The target is a thioesterase domain-containing protein from Pseudomonadota. Its binding site spans strands, helices and loops, mixing aromatic and aliphatic side chains with charged groups and exposed backbone.

Target sequence: MSVSFVDLSKNSTLYKKFGIEAGWRFGMYRTARFGDLDALAHLNHTSYLRYFEDCRLQYLIHHGLTNIQNCSPDHPTPVLLGLEIKYLSPVHHCDELFVTTRCIKIGNTSMTLEYAAWKQGCAAWCTSPFVLMIPSKAIKWEINQNMKESIVKFEPNKVAV

The binder is a 63-residue minibinder that meets this surface with two helices.

Starting sequence: SEEKERQFEQAFREFKEERDRRFEEVMEEMPDSSQSEREEVRDEIHDRLVQELNERLQELVEQ

The two are predicted to dock like this:
């Protein structure tokens, strides 16, 4: 199944349109949905996490976890260890967003990703470490060398190993 | 380039035009719909068209 993402490093137009900072390469366009708003008609702060999760899924598929969508208990899945999120400006219904992710650290069974939502500059930023687990065995899954190499080559910034 | 910028702008313009066209088309069949029902239709149209736009943007960056 093909990954739906835009490689921002190949053209500067989208950086300028959305005010995206240098160092972000993997991104996806989306609009803020009416069903995702809070009582103040701003994008609900929990909805950002779902947008980031969608981008994380595509990022992992792109780098080698192609079967993660099947939700098999025998397939590795990310288990979040925590997260930090900052809400920098409001997002309204139908606002155009670019949602980006990048890897800042990759270990033997863990990764730390950063995320951002861009409207006219950064509207929200997030970082979250996670481990890859095989649910059926309740064990950690080791990230193979091909996946590590794919991510390290892809990222414009240094990835902590 | 200036040509590539025009292609991106055209992609976003066509996305918005198609969104509005599909919304009008569905609303013609739902004259008594509630505000909530209308906004759900708008979200469904957005979800479909956003996927198509991402594919087009992906193609444009690869050219």
């Amino acid at each position: 199944m093909s990954v739906s993402f835009v490689d921002l490093s190949k053209n500067s137009t989208l950086y300028k349109k959305f005010g995206i900072e240098a160092g972000w390469r993997f991104g996806m366009y989306r609009t803020a949905r009416f069903g995702d708003l809070d009582a103040l008609a701003h994008l609900n702060h929990t909805s950002y996490l779902r947008y980031f999760e969608d981008c994380r899924l595509q990022y992992l598929i792109h780098h080698g976890l192609t079967n993660i969508q099947n939700c098999s208990p025998d397939h590795p899945t990310p288990v979040l260890l925590g997260l930090e999120i900052k809400y920098l400006s409001p997002v309204h219904h139908c606002d155009e967003l670019f949602v980006t992710t990048r890897c800042i650290k990759i270990g033997n069974t863990s990764m730390t990703l950063e995320y951002a939502a861009w409207k006219q500059g950064c509207a929200a930023w997030c970082t979250s470490p996670f481990v890859l687990m095989i649910p059926s065995k309740a064990i950690k899954w080791e990230i193979n060398q091909n996946m590590k190499e794919s991510i390290v080559k892809f990222e414009p910034n240094k990835v902590a190993v | 380039s200036e040509e590539k910028e025009r292609q991106f702008e055209q992609a976003f313009r066509e996305f918005k035009e198609e969104r509005d066209r599909r919304f009008e088309e569905v609303m013609e069949e739902m004259p008594d719909s509630s505000q909530s029902e209308r906004e759900e239709v708008r979200d469904e149209i957005h979800d479909r068209l956003v996927q198509e736009l991402n594919e087009r943007l992906q193609e444009l960056v690869e050219q």

On the binder's first helix, Phe8, Phe12 and Phe15 cover a patch that includes target Leu14 and Tyr29. The second helix runs from target Phe34, past Tyr29, to Val6 and Lys10.

All structures here are computed, and every outcome reflects a predicted interface, not a measured affinity. Each design is made from and compared with the parent, the best design so far.

What happens with F12Y and Q58E?

Prediction: The modelled interface deteriorates sharply. In the parent, binder Phe12 nestles among target Leu14, Lys17, Phe18 and Tyr29, while binder Gln58 rests on target Phe5. The variant cannot be placed reliably. A hydroxyl may be unwelcome in that greasy patch, but the new charge at position 58 could also matter.

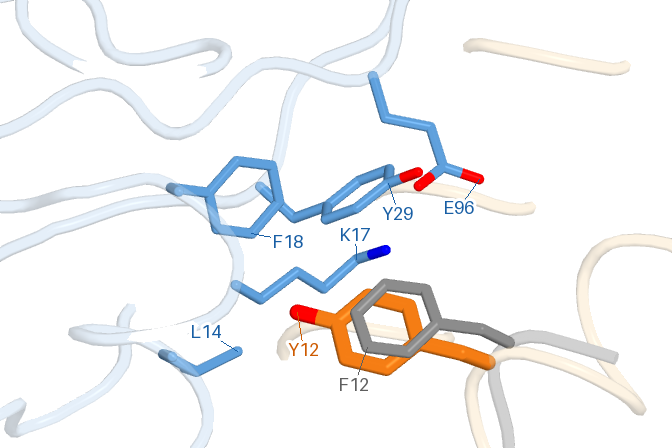
F12Y near target Leu14, Lys17, Phe18 and Tyr29, with the old side chain gray, the new one orange and target residues blue. Throughout, dashed lines are the polar contacts of just the one model drawn; only those that persist from model to model count as bonds in the text.

How do K4T, F8L and E24A, all on the first helix, fare?

Prediction: Predicted affinity is higher, and this design becomes the parent. Binder Leu8 keeps target Thr13 but gives up the phenylalanine's contacts with Asn11 and Leu14. Position 4 still only grazes the target, and position 24 stays uninvolved. Elsewhere, some packing lapses, while binder Arg19, Arg42 and Val61 pick up target Cys94, Phe34 and Asn11, respectively. The smaller leucine may let the helices settle differently, though no substitution is isolated.

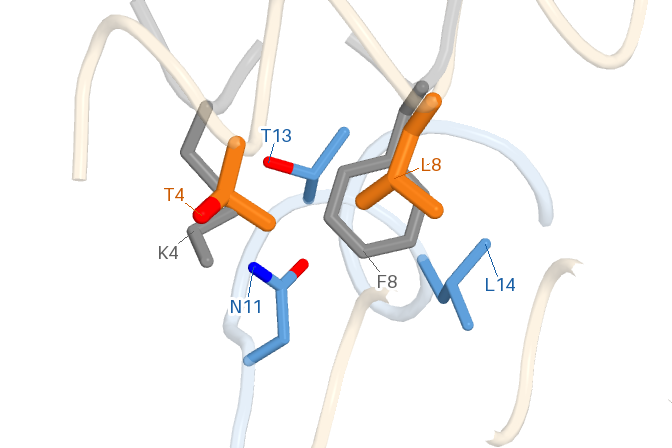
F8L and K4T beside target Asn11, Thr13 and Leu14.

What about L53V and V61Y on the second helix?

Prediction: This design is predicted to bind far worse. Binder position 53 still touches target Tyr29. Binder Tyr61 trades target Lys10 for Leu14 and hydrogen-bonds to Asn11, but binder Gln58 loses its bond to the backbone of target Phe5. The bulky ring may displace this end of the helix.

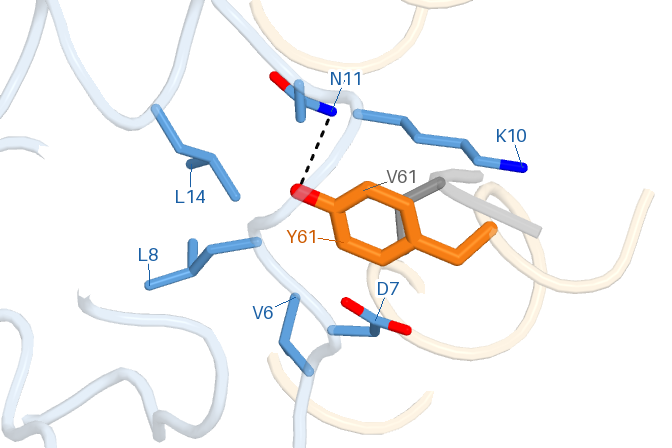
V61Y among target Val6, Lys10, Asn11 and Leu14.

What do E39R and E55D do?

Prediction: The pair is predicted to be neutral, so the parent stays. Binder position 39 leans on target Phe34 with either charge, suggesting that the side chain's carbon stem makes the contact. Binder Asp55 gains a hydrogen bond to target Ser4, with no evident net benefit.

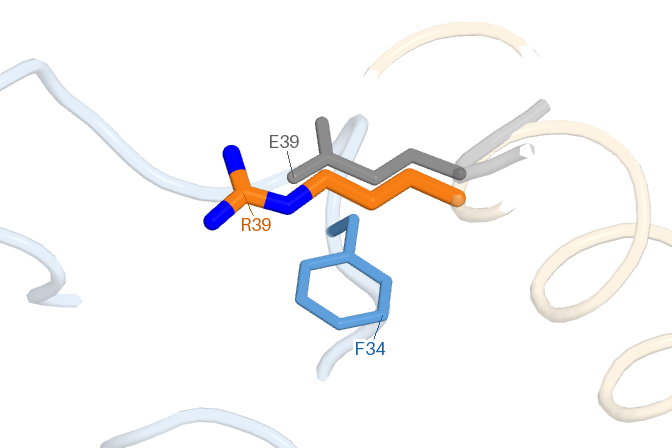
E39R next to target Phe34.

How does the complex respond to F23Y and V50N?

Prediction: Predicted affinity is lower. Binder Asn50 keeps valine's contact with target Tyr29, adds Arg30 and hydrogen-bonds to Thr31, while position 23 loses its faint touch on the target. The parent's packing on target Thr13 and Cys94 also suffers. The new bond may not repay the cost of taking an amide out of water.

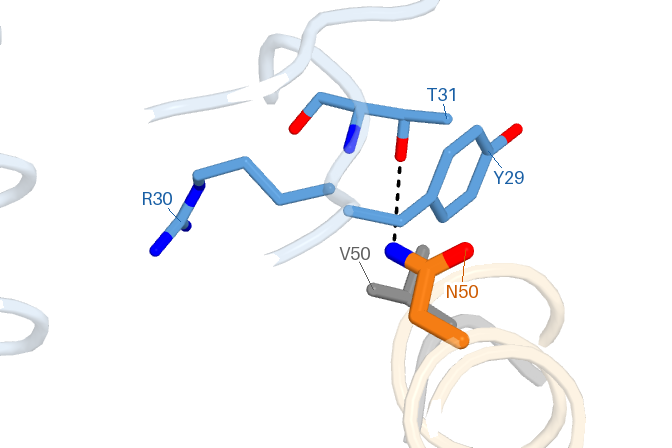
V50N with target Tyr29, Arg30 and Thr31.

What if E5N is paired with F12Y?

Prediction: The substitutions are predicted to destabilize the complex severely. Binder Glu5 lies against target Thr13 in the parent, but no dependable arrangement emerges for the variant. F12Y has now fared badly with different partners, which suggests, without proving, that the patch around target Phe18 prefers an unadorned ring.

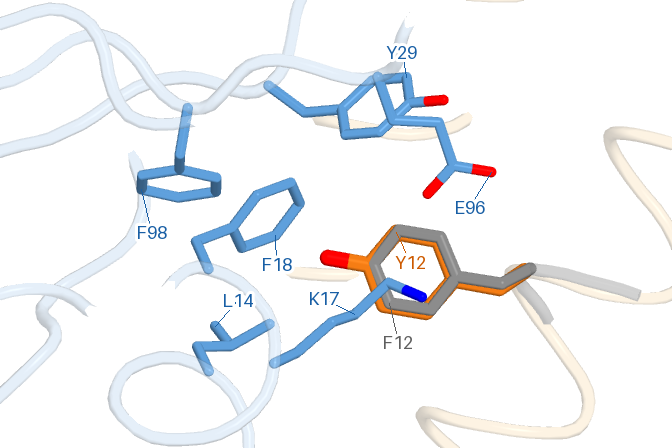
F12Y amid target Leu14, Phe18, Tyr29 and Phe98.

Where do Q51F and L53I lead?

Prediction: The modelled interface deteriorates. Binder Gln51 hydrogen-bonds to the backbone of target Ser2, whereas phenylalanine merely brushes Ser4. Binder Ile53 stays on target Tyr29, but contacts with target Phe5, Phe34 and Cys94 drop away elsewhere. Isoleucine branches closer to the backbone than leucine does, which may alter how the helix sits.

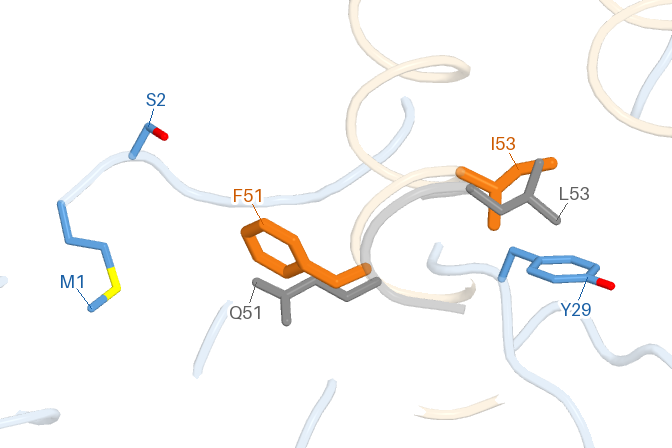
Q51F and L53I with target Met1, Ser2 and Tyr29.

What comes of L53W and V61F?

Prediction: Predicted affinity is much lower. The parent fits Leu53 against target Tyr29, and Val61 against target Val6, Lys10 and Asn11. Large aromatics plausibly overfill these spaces, although there is no trustworthy structure of the new complex to confirm it.

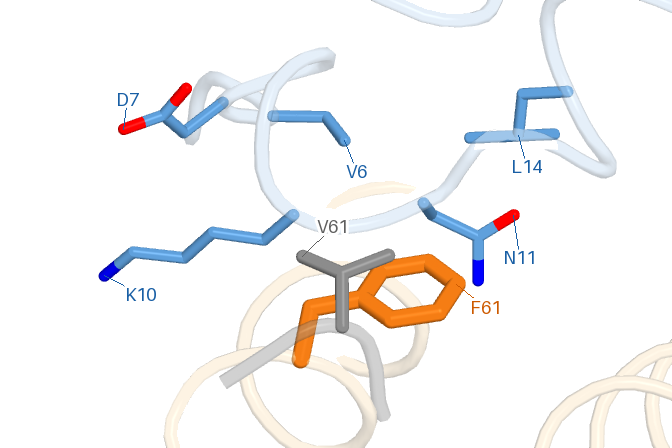
V61F near target Val6, Lys10 and Asn11.

How about D47Y, L57Q and E62D together?

Prediction: The trio is predicted to be strongly deleterious, and its binding geometry is unresolved. D47Y removes the charge that pairs with target Arg33, and L57Q puts a polar group where leucine meets target Tyr29. E62D shortens the acid that pairs with target Lys10, chemically the mildest of the changes.

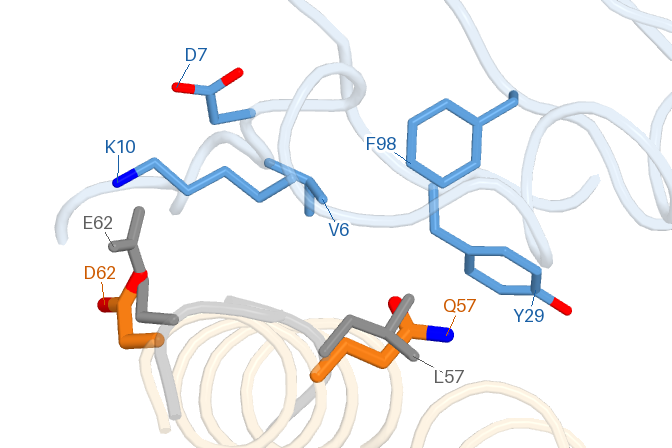
L57Q and E62D, laid onto the parent's pose, near target Val6, Lys10 and Tyr29.

What is the effect of H46T and N54F?

Prediction: The design is predicted to bind far worse, and it finds no convincing position on the target. In the parent, His46 hydrogen-bonds to target Thr31, and Asn54 to the backbone of target Tyr29. A phenylalanine side chain cannot make that backbone bond and needs more room, though either substitution could be responsible.

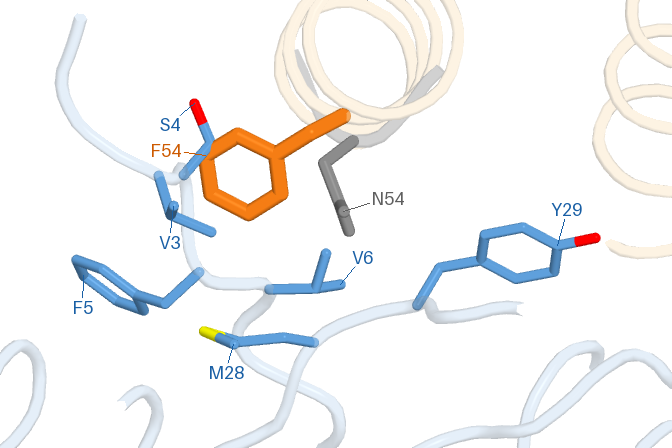
N54F, overlaid on the parent's pose, beside target Val6, Met28 and Tyr29.

And D43Q with N54L?

Prediction: These are predicted to destabilize the complex greatly. Binder Asp43 forms a salt bridge with target Arg33 and hydrogen-bonds to the backbone of Phe34 and Gly35. Glutamine lacks its charge, and leucine lacks the amide of binder Asn54. Disturbing both polar anchors may be why no reliable complex emerges.

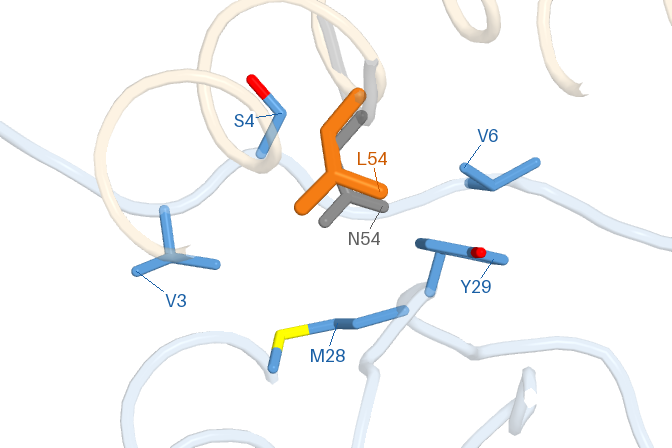
N54L, placed on the parent's pose, near target Met28 and Tyr29.

What follows from F23K and V61Q?

Prediction: The modelled interface deteriorates badly. Binder position 23 has little contact to lose. Binder Gln61 keeps target Val6 and Asn11 and bonds to the backbone of Asp7, but leaves Lys10, while binder Gln58 releases target Phe5. A new hydrogen bond seems to come at the expense of the surrounding fit.

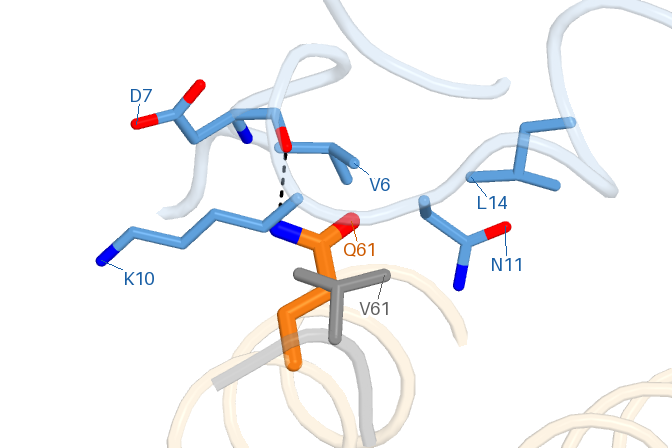
V61Q with target Val6, Asp7, Lys10 and Asn11.

How do E39F and Q51W compare with the parent?

Prediction: Predicted affinity is lower. Binder Phe39 keeps target Phe34 and adds His93, but binder Arg42 comes off Phe34. Binder Trp51 loses glutamine's bond to target Ser2 and finds no lasting replacement, and the salt bridge to target Lys10 also goes. The added aromatic surface apparently does not cover these losses.

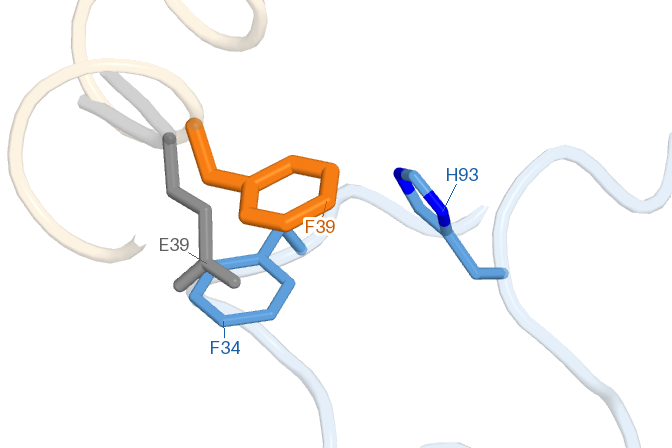
E39F beside target Phe34 and His93.

How does a design with F23Y, D43E and L57A turn out?

Prediction: It is predicted to bind much worse, and where it sits on the target is uncertain. Binder Glu43 keeps aspartate's charge, but its extra carbon may spoil the alignment with target Arg33 and the backbone of Phe34 and Gly35. Binder Ala57 lacks most of the side chain that leucine lays against target Tyr29. Binder Phe23 only grazes target His93 and Cys94 in the parent, so the other substitutions are the likelier causes.

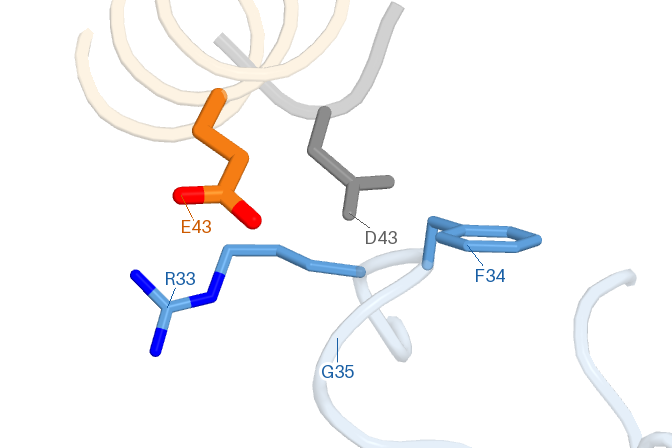
D43E near target Arg33, Phe34 and Gly35.

What changes with E5R and E62D?

Prediction: Predicted affinity is about the same, and the parent is retained. Binder position 5 rests on target Thr13 despite the charge reversal. Binder Asp62 keeps the salt bridge to target Lys10, shedding both glutamate's packing there and its closeness to the like-charged target Asp7. Those effects may cancel.

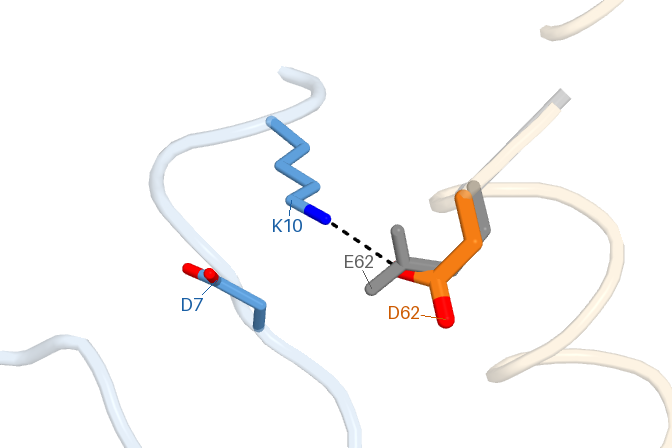
E62D with target Asp7 and Lys10.

What do R42M and Q51A bring?

Prediction: The pair is predicted to be beneficial and is carried forward. Like arginine, binder Met42 lies against target Phe34, and its flexible, uncharged side chain may suit the ring better. Binder Ala51 gives up the bond to target Ser2, which therefore looks dispensable. Alanine also favors helices, so either substitution could supply the gain.

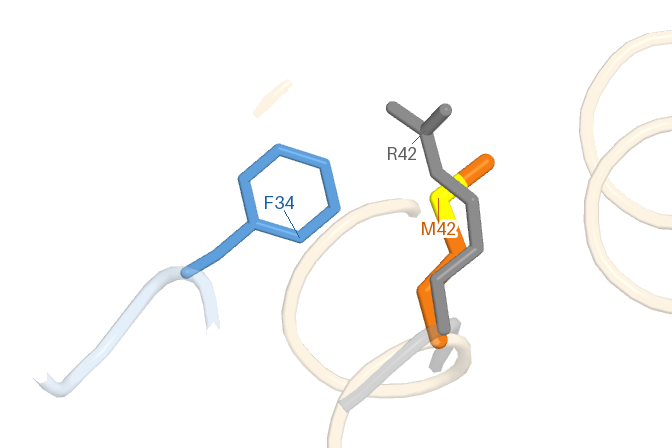
R42M against target Phe34.

How does this parent take V61I and E62L?

Prediction: The result is predicted to bind worse. Binder Ile61 holds target Lys10 and Asn11 but loses Val6, and binder Leu57 slips off target Tyr29. Binder Leu62 avoids the repulsion from target Asp7 yet no longer engages Lys10, suggesting that removing the acid discards something useful.

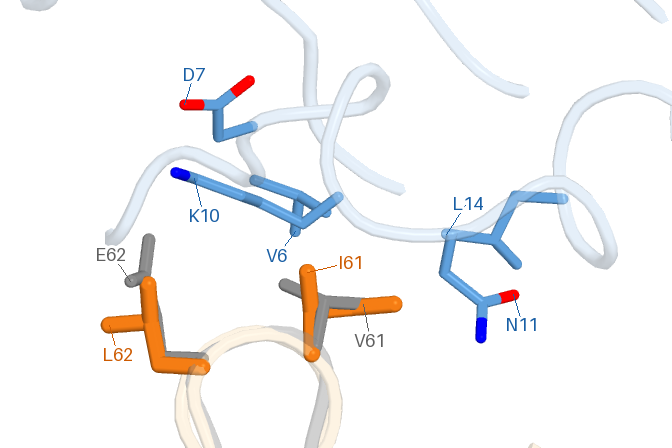
V61I and E62L near target Val6, Asp7, Lys10 and Asn11.

What results from E5T and V61D?

Prediction: Predicted affinity is far lower. Binder Thr5 turns a glancing contact with target Thr13 into packing and a hydrogen bond. Binder Asp61 bonds to target Asn11 and the Asp7 backbone, but valine's packing disappears. Putting a charge beside target Val6 probably costs more than those bonds return.

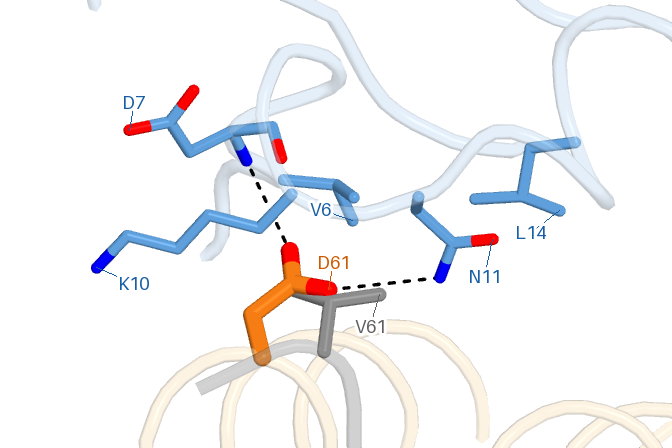
V61D beside target Val6, Asp7, Lys10 and Asn11.

What happens when H46T joins E62D?

Prediction: The modelled interface improves, and both substitutions are kept. Binder Thr46 only skims target Thr31 and Arg33, where histidine sat against Thr31. Binder Asp62 forms a salt bridge with target Lys10, absent in this parent, without crowding Asp7, and binder Leu57 shifts from target Tyr29 to Val6. Better charge pairing may help, but E62D was neutral alongside E5R, so the smaller residue at 46 or the changed parent may matter too. The result also points to N54F as the likelier problem in its earlier pairing with H46T.

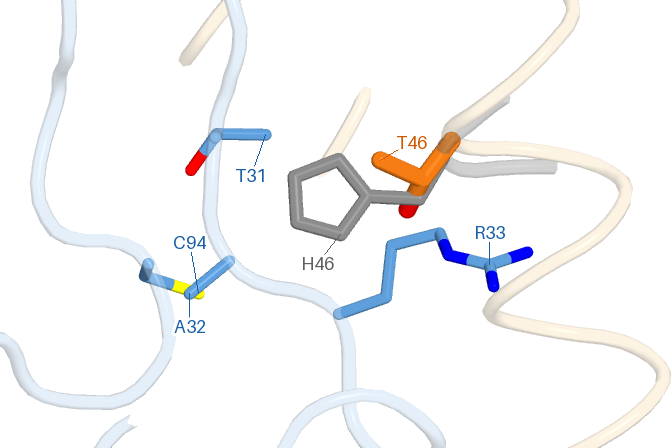
H46T with target Thr31, Arg33 and Cys94.

This design is the best overall, and it is predicted to bind far better than the start. It carries K4T, F8L, E24A, R42M, H46T, Q51A and E62D.

Final sequence: SEETERQLEQAFREFKEERDRRFAEVMEEMPDSSQSEREEVMDEITDRLVAELNERLQELVDQ

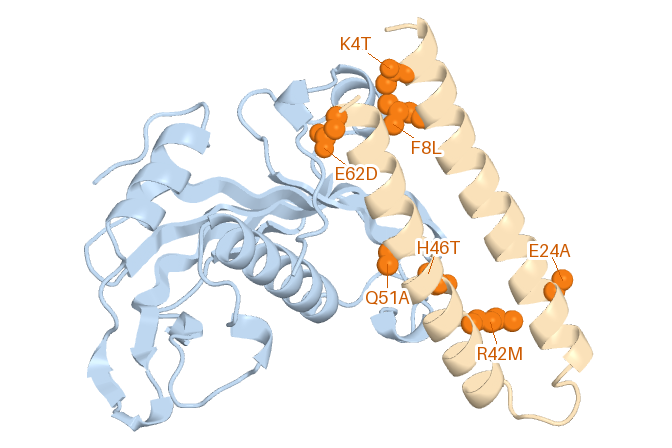
The whole final complex, with the target pale blue, the binder pale orange and side chains that differ from the start as orange spheres.

The predictions favor a binder that surrounds target Tyr29 with nonpolar side chains: phenylalanines at 12 and 15, valine at 50 and leucine at 53. Beyond that core, binder Leu57 and a compact Val61 cover target Val6, while binder Met42 meets target Phe34. Small residues serve well at binder positions 46 and 51, and positions 5 and 39 appear to accept either charge.

The favored polar groups have specific partners. Binder Asp43 reaches the backbone of target Phe34 and Gly35, binder Asn54 that of target Tyr29, and binder Gln58 that of target Val3 and Phe5. Binder Lys16, Asp47 and Asp62 pair with target Glu96, Arg33 and Lys10, respectively.

Because substitutions come in groups, the warnings are inferences. The predictions argue against a hydroxyl at binder position 12, replacing the anchors at 43 and 54, aromatics at 51, swapping the leucines at 53 and 57, and anything larger or more polar than valine at 61. On this target, they favor preserving a close nonpolar fit over adding hydrogen bonds that disturb it.